User: The target is a cysteine-rich CPCC domain-containing protein from Streptomyces.

Target sequence: MRSVEDEDVCRVCGYTDGSQFFEDTWPTHIICDCCGWESGTQALGLEGTREYRGLWLGQGAEWFSRGARPKDRDVLEQVRNIPAHSR

Starting nanobody, numbered sequentially along the chain: QVQLVESGGGLVQAGGSLRLSCAASGSIFIIDLMGWYRQAPGKQRDFLAVISTGGRANYADSVKGRFTISRDNAKNTAYLQMNSLKVEDTAVYYCAAMRLDEGIDTYWGQGTQVTVSS

Co-folded model of the target and the binder:
């Protein structure tokens, strides 16, 4: 079993850039550049996470942050990074 | 189980146009997201476009304005209209789909070759 003290992968969309959404099991309140999800404030729990993900996908998996958008996004590969506990 | 079959690839001269199709079969549900990707020899797979069930589309910057994704939900089919083709568009083009069903299911087609000659 691996400790989930730190998480650097967005629970909604699977995006990562090295930012920690959780440190020592606490939310950092970092906002995901890809989908806009904020750790500790939005979409708490599995049901809320799935609901937020559905909204994001309904908008075409749109990139949230204007200044950080990767040039060659692979959205379907990215979603494979979503942790099992958040699928 | 969803199966994706691409068609419409081939040889075309630079400046030409080509329309790719991706038919999804085996699903009794609307597929949440359909998209197109490509991979040229020796390169990483590139994202091109995705479209939601409601018709909201997003494009890679490199093809915006030249490529248009659309879908026909009644036929479970996505399309990629490629205009003003360039030699650098030569690649294997892959259809992809995502379905949310108490989890996340992703599917890929086998790919169709597009070759753009000068």
């Amino acid at each position: 079993m691996r400790s989930v003290e730190d998480e650097d992968v967005c629970r909604v969309c699977g995006y990562t850039d090295g930012s920690q959404f959780f440190e020592d099991t606490w939310p950092t309140h970092i906002i995901c550049d890809c989908c806009g999800w904020e750790s500790g404030t939005q979409a708490l729990g599995l049901e809320g996470t799935r609901e937020y993900r559905g909204l994001w996908l309904g908008q075409g998996a749109e990139w949230f942050s204007r200044g950080a958008r990767p040039k060659d996004r692979d959205v379907l590969e990215q979603v494979r990074n979503i942790p099992a506990h958040s699928r | 189980q969803v199966q994706l079959v691409e068609s419409g690839g081939g040889l075309v001269q630079a400046g030409g146009s080509l329309r790719l199709s991706c038919a999804a079969s085996g699903s009794i549900f609307i597929i949440d997201l359909m998209g197109w990707y490509r991979q040229a020899p020796g390169k990483q797979r590139d994202f091109l476009a995705v479209i939601s069930t409601g018709g909201r589309a997003n494009y890679a910057d490199s093809v915006k304005g030249r490529f248009t994704i659309s879908r026909d939900n009644a036929k479970n089919t996505a399309y990629l209209q490629m205009n003003s083709l360039k030699v650098e568009d030569t690649a294997v083009y892959y259809c992809a789909a995502m379905r949310l069903d108490e989890g996340i299911d992703t599917y890929w087609g086998q790919g169709t070759q597009v070759t753009v000659s000068s």

All structures and effects here come from computer prediction, with nothing measured in a lab.

What does the mutation S52K, in the binder's CDR2, do?

Model: Computed binding goes down. The nanobody has no reliable placement on the target with either serine or lysine here, so contacts cannot explain the drop. The starting design remains the parent sequence.

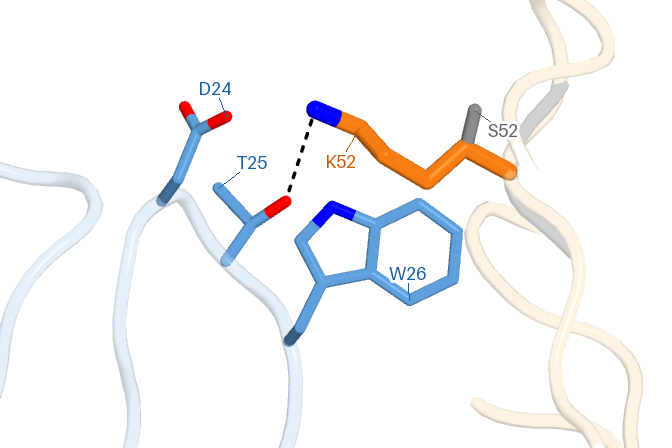
S52K near target Asp24, Thr25 and Trp26, with the old side chain gray, the new one orange and target residues blue. Only one of the repeated predictions is pictured each time, with dashes for its possible hydrogen bonds; the description keeps to bonds found in a majority of the models.

User: What about S52N together with T106I in CDR3?

Model: The pair is a predicted loss and is discarded. The binding arrangement is still uncertain, and the effects of the two mutations cannot be separated.

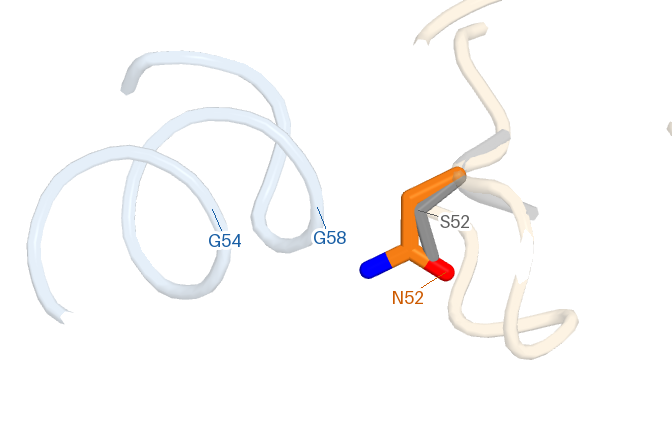
S52N with target Gly54 and Gly58.

User: How does L33S, in CDR1, fare?

Model: It gives a poorer predicted binder, so Leu33 stays. A hydrophobic side chain becomes small and polar, but neither version docks convincingly enough to show why that matters.

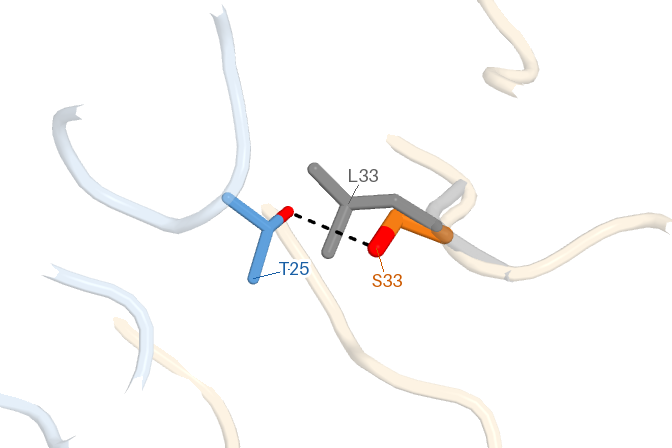
L33S with target Thr25.

User: And E102L in CDR3?

Model: This mutation is computed to be unfavorable. Trading a negative charge for a hydrophobic group leaves the complex unresolved, with no dependable contacts to interpret. The parent sequence is unchanged.

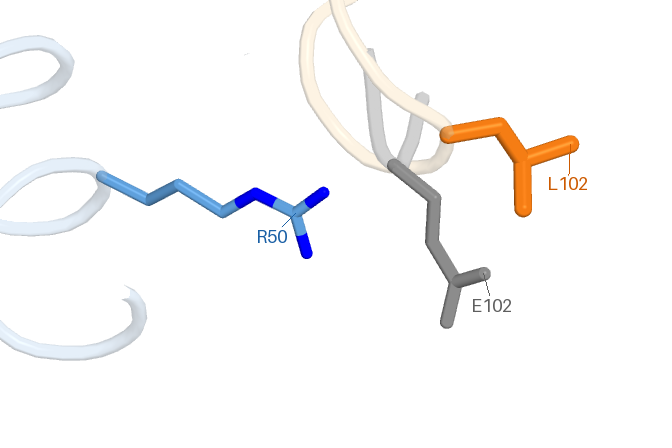
E102L with target Arg50.

User: What happens with A57G in CDR2?

Model: Computed binding goes up sharply, and this becomes the parent sequence. The nanobody now settles into a defined position, although its Gly57 makes no consistent contact with the target. The benefit may be indirect: glycine allows backbone shapes and close approaches that alanine's methyl group hinders.

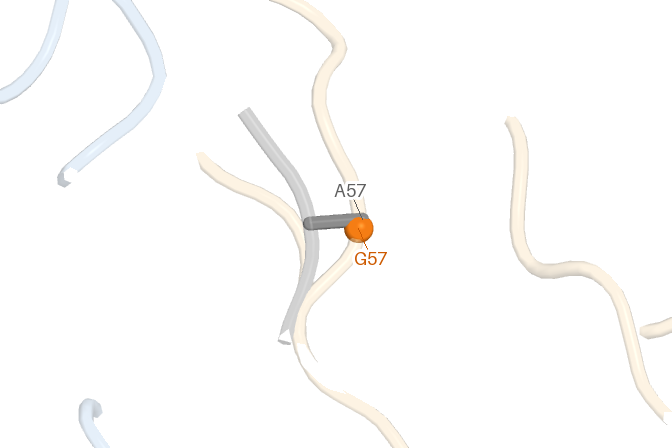
A57G, with no target residue close enough to be drawn.

User: From that parent sequence, what does I104L in CDR3 do?

Model: Predicted binding is essentially unchanged, so Ile104 stays. The isoleucine lies against target Arg80, Ile82 and Arg87. Leucine keeps both arginine contacts, loses Ile82 and adds a backbone hydrogen bond to Arg80, apparently an even trade.

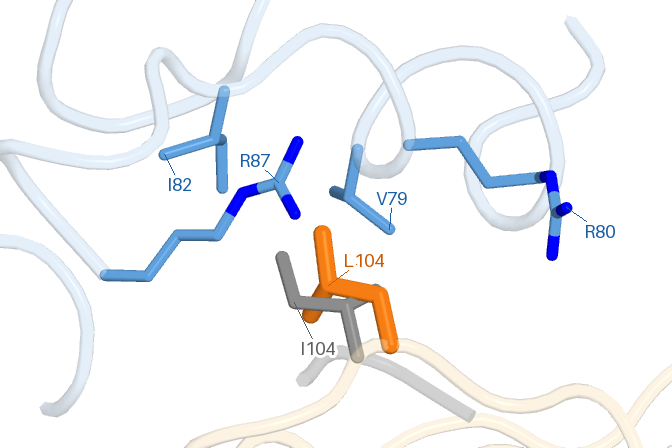
I104L among target Val79, Arg80, Ile82 and Arg87.

User: The next step is G54N, in CDR2. How does it compare?

Model: It is expected to be a weaker binder and is not kept. Binder Gly54 shares a backbone-to-backbone hydrogen bond with target Leu57, whereas asparagine bonds to the backbone of target Gly58. Other CDR2 contacts form, but binder Leu33, Phe47 and Val50 lose their respective contacts with target Val79, Asp72 and Val75. The added side chain may nudge the whole binding face.

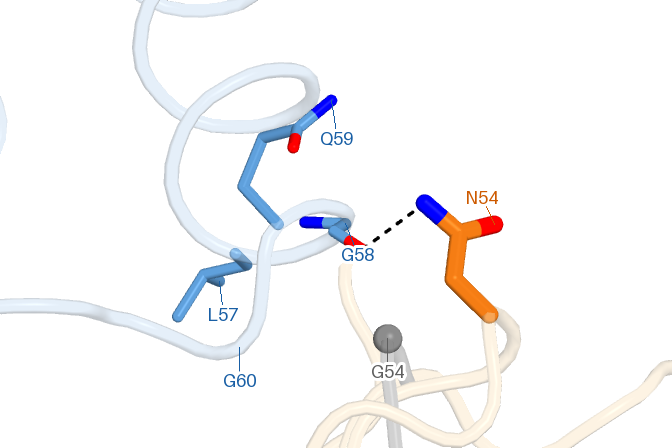
G54N beside target Leu57, Gly58, Gln59 and Gly60.

User: What about L100K in CDR3?

Model: It is a predicted loss, so Leu100 remains. Leucine rests on target Val79, while lysine moves to target Gly54 and Leu57. Despite new contacts elsewhere, binder Leu33 leaves target Val75 and Val79, and binder Phe47 leaves target Asp72. A charged side chain plausibly suits this hydrophobic patch less well.

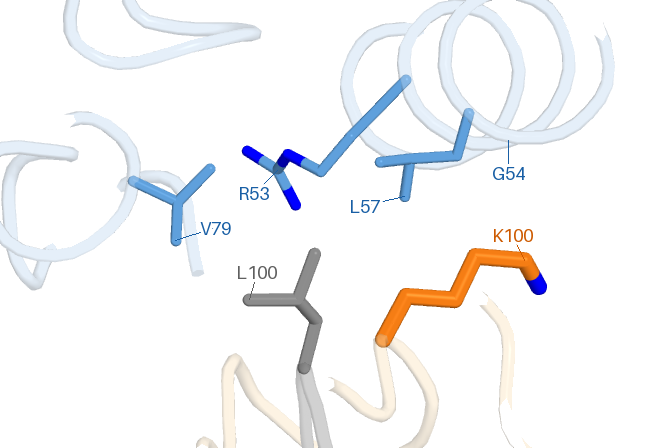
L100K with target Arg53, Gly54, Leu57 and Val79.

User: How do S52H and R56I, both in CDR2, work together?

Model: They give a predicted gain, and both enter the parent sequence. Binder Ser52 hydrogen bonds to the backbone of target Leu57, while histidine gives up that bond and lies against Leu57 and Gly58. Binder Arg56 touches target Gly60 and forms a salt bridge with Glu62, while isoleucine covers Gln59 and Gly60.

Elsewhere, binder Asn58 gains a hydrogen bond to the backbone of target Gly60, binder Asp61 a salt bridge with target Arg69, and binder Val50 a contact with target Leu76. Binder Leu33 and Phe47 lose some packing. This step alone cannot assign the gain to either mutation.

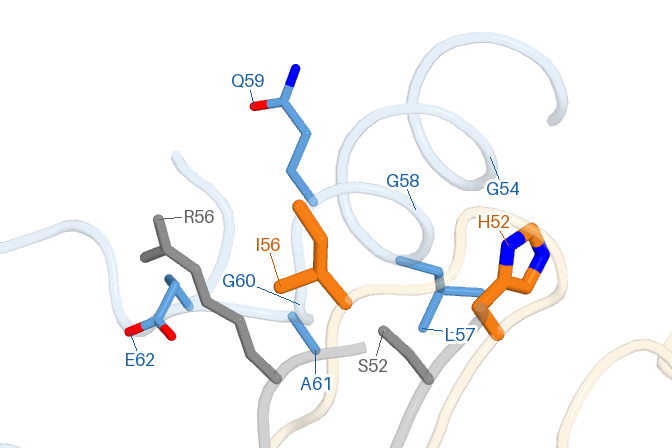
S52H and R56I with target Gly54 and Leu57 through Glu62.

User: What does G55Y do in the same loop?

Model: Computed binding holds level, and the mutation is not adopted. Binder Gly55 only grazes target Gly58, and tyrosine finds no lasting partner, so its ring probably stays outside the interface.

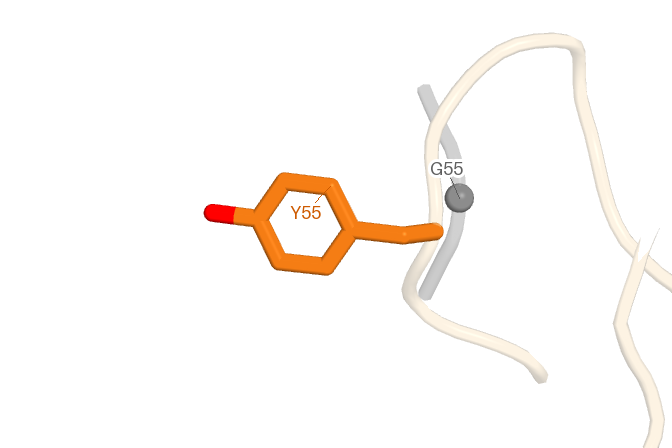
G55Y, with no target residue near enough to show.

User: And L33N in CDR1 combined with H52R in CDR2?

Model: Computed binding falls steeply, so neither is kept. In the parent sequence, Leu33 meets target Leu76, and His52 meets target Leu57 and Gly58. The variant can no longer be placed reliably. Lost hydrophobic packing or the long, charged arginine could be responsible, or both.

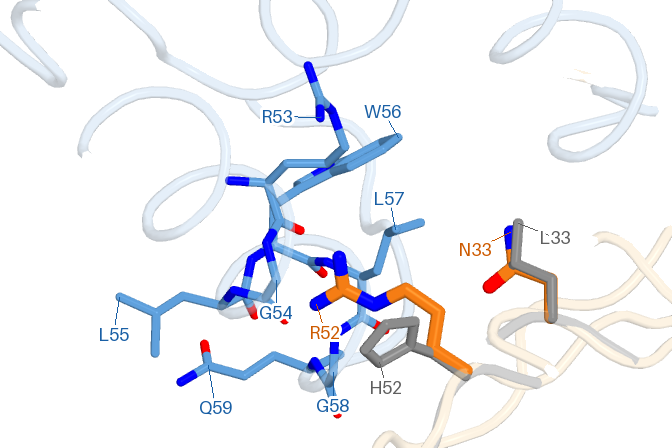
L33N and H52R with target Arg53 through Gln59.

User: How does L100E in CDR3 turn out?

Model: It is a far poorer predicted binder and is dropped. Binder Leu100 now only brushes target Arg53, Leu57, Val79 and Arg87, yet with glutamate no credible complex emerges, despite the nearby arginines. Together with the lysine result, this suggests that the position disfavors either charge.

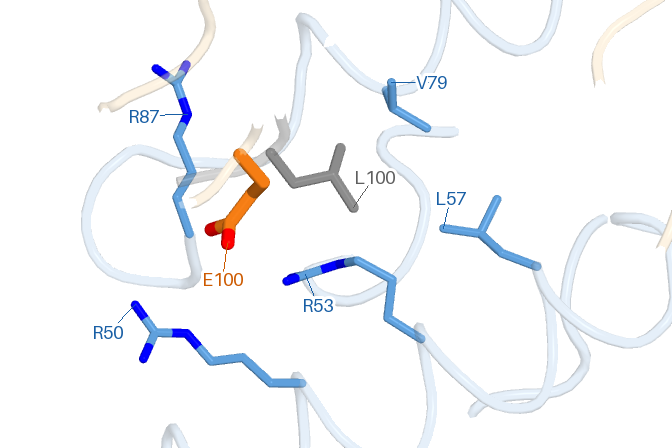
L100E with target Arg50, Arg53, Leu57, Val79 and Arg87.

User: What if H52S restores the original serine in CDR2?

Model: There is no appreciable change in predicted binding, and His52 stays. Serine regains its hydrogen bond to the backbone of target Leu57, and binder Leu33 returns to target Val75 and Val79. In exchange, binder Val50, Ile56 and Asn58 give up contacts. Since serine does about as well as histidine here, R56I probably supplies most of the earlier pair's gain.

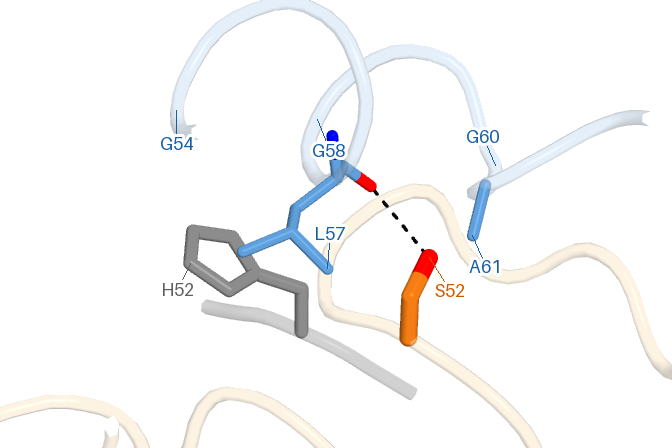
H52S near target Gly54, Leu57, Gly58, Gly60 and Ala61.

User: And G55S, also in CDR2?

Model: It is computed to be neutral, so the parent sequence keeps Gly55. Glycine's faint touch on target Gly58 disappears and serine, like tyrosine, makes no persistent contact. The position seems tolerant but contributes little.

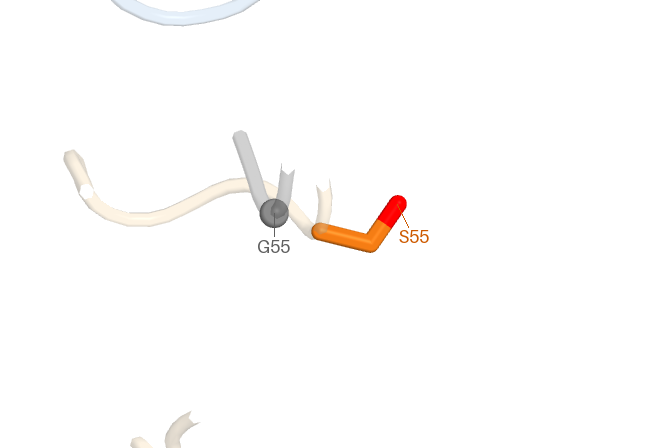
G55S, with no target residue within drawing range.

User: What does L100F do in CDR3?

Model: Predicted binding stays about the same, and Leu100 is retained. Phenylalanine sits more fully against target Arg53, Leu57 and Val79 than leucine does, without a clear benefit. Taken with lysine and glutamate, it suggests that being nonpolar matters more here than adding contact.

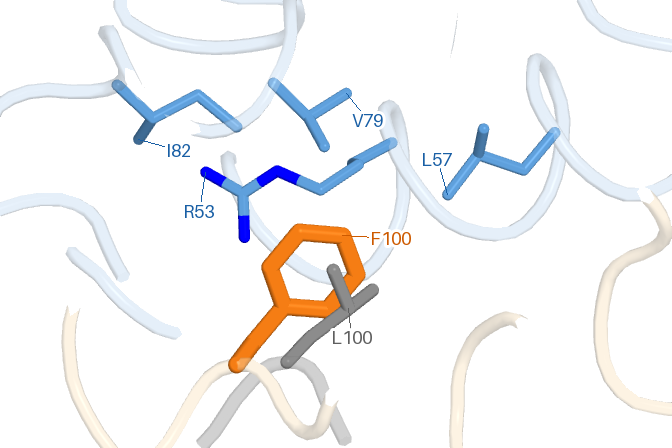
L100F with target Arg53, Leu57, Val79 and Ile82.

User: This step pairs G57H in CDR2 with T106P in CDR3. What happens?

Model: The result is a large predicted loss, and the parent sequence stands. Binder Gly57 and Thr106 lightly touch target Gly60 and Arg80, respectively, while the variant has no trustworthy docking. Histidine may undo the room or flexibility that glycine provides, and proline may distort the CDR3 backbone, but their effects are not separated.

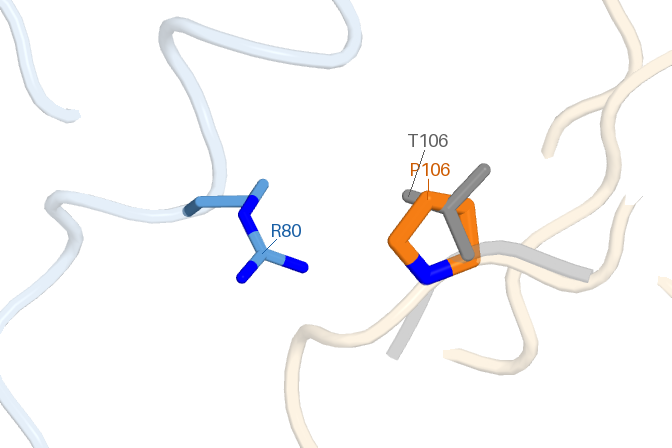
T106P with target Arg80.

User: How about I56S with N58Y, both in CDR2?

Model: This variant is expected to be a much weaker binder and is set aside. Binder Ile56 covers target Gln59 and Gly60, whereas serine only skims Gly58 and Gly60. Binder Asn58 hydrogen bonds to the target backbone at Gly60 and Ala61, whereas tyrosine bonds to Arg69 and Arg73 and leans on Arg73 and Val75.

The backbone hydrogen bonds from binder Asp61 to target Asp72 and from binder Ile104 to target Arg80 also vanish. Tyrosine's new contacts and the separation of the two aspartates apparently fail to compensate, though neither mutation can be blamed alone.

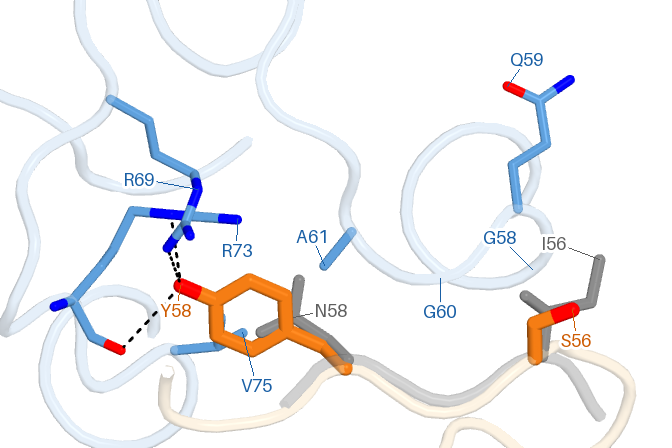
I56S and N58Y with target Gly58 through Ala61, Arg69, Arg73 and Val75.

User: What is the effect of I104M in CDR3?

Model: It makes a better predicted binder and joins the parent sequence. Ile104 at this stage contacts target Arg80 and Arg87, with a backbone hydrogen bond to Arg80. Methionine keeps that bond and lies against target Ile82 and Arg87, while binder Gly103 gains a backbone hydrogen bond to Arg87. Since leucine makes no difference in an earlier parent sequence, methionine's longer, unbranched chain may be what helps.

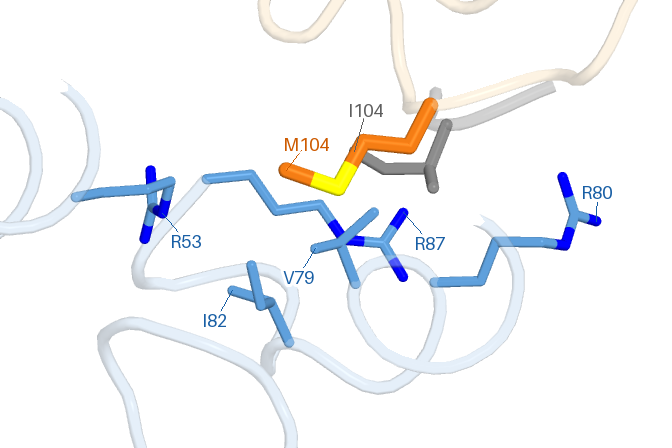
I104M among target Arg53, Val79, Arg80, Ile82 and Arg87.

User: And G35R in CDR1?

Model: It is computed to be strongly unfavorable, so Gly35 stays. The glycine sits just within reach of target Leu76, and with arginine the nanobody loses its defined placement. There is probably no room for a large, charged side chain beside that leucine.

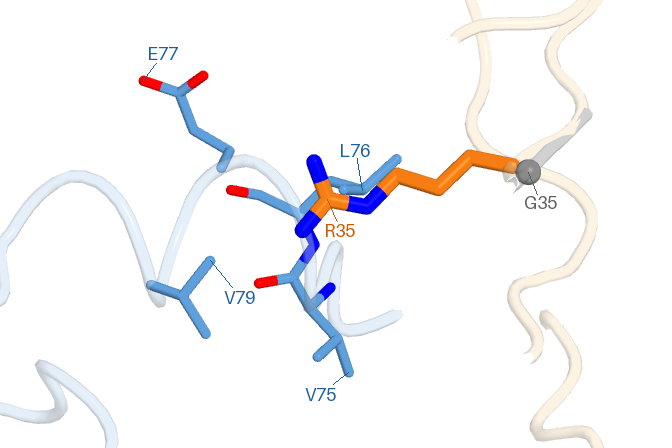
G35R with target Val75, Leu76, Glu77 and Val79.

User: Which design is best overall?

Model: It is the one carrying S52H, R56I, A57G and I104M. It is a far better predicted binder than the start, although confidence in its modelled interface is only moderate.

Final sequence: QVQLVESGGGLVQAGGSLRLSCAASGSIFIIDLMGWYRQAPGKQRDFLAVIHTGGIGNYADSVKGRFTISRDNAKNTAYLQMNSLKVEDTAVYYCAAMRLDEGMDTYWGQGTQVTVSS

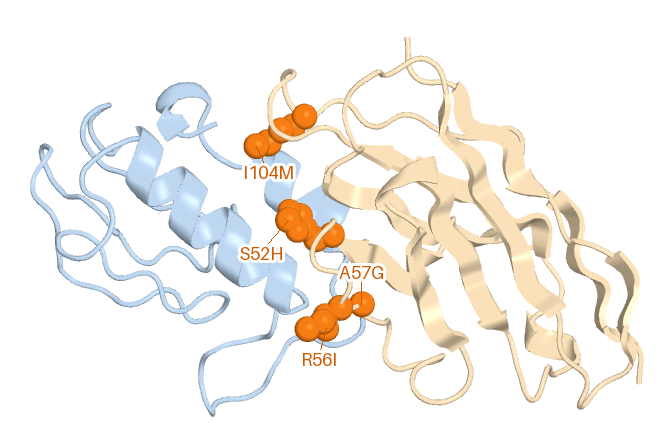
The whole final complex, with the target pale blue, the binder pale orange and side chains that differ from the start as orange spheres.

User: What does this target want from a binder?

Model: The predictions favor hydrophobic cover for the target helix bearing Val75, Leu76 and Val79, supplied by binder Leu33, Tyr37, Val50 and Met98. Alongside it, binder Tyr37 hydrogen bonds to target Asp74, binder Phe47 lies on target Arg73 and Asp74, and binder Asp61 pairs with target Arg69. Most of these roles rest on the modelled structure alone.

Along target Leu57 to Gly60, they favor a close-fitting CDR2: histidine or serine at 52, glycine at 54 and 57, isoleucine at 56 for packing, and asparagine at 58 to bond with the target backbone. In CDR3, they favor a nonpolar residue at 100 and methionine at 104 against target Ile82 and Arg87, supported by hydrogen bonds to target Arg80 and Arg87.

They argue against either charge at binder position 100, arginine at 35 and asparagine at 54. The paired mutations also suggest caution with polar replacements at 33 and 56, bulk at 57 and 58, and proline at 106, though their individual costs are unresolved.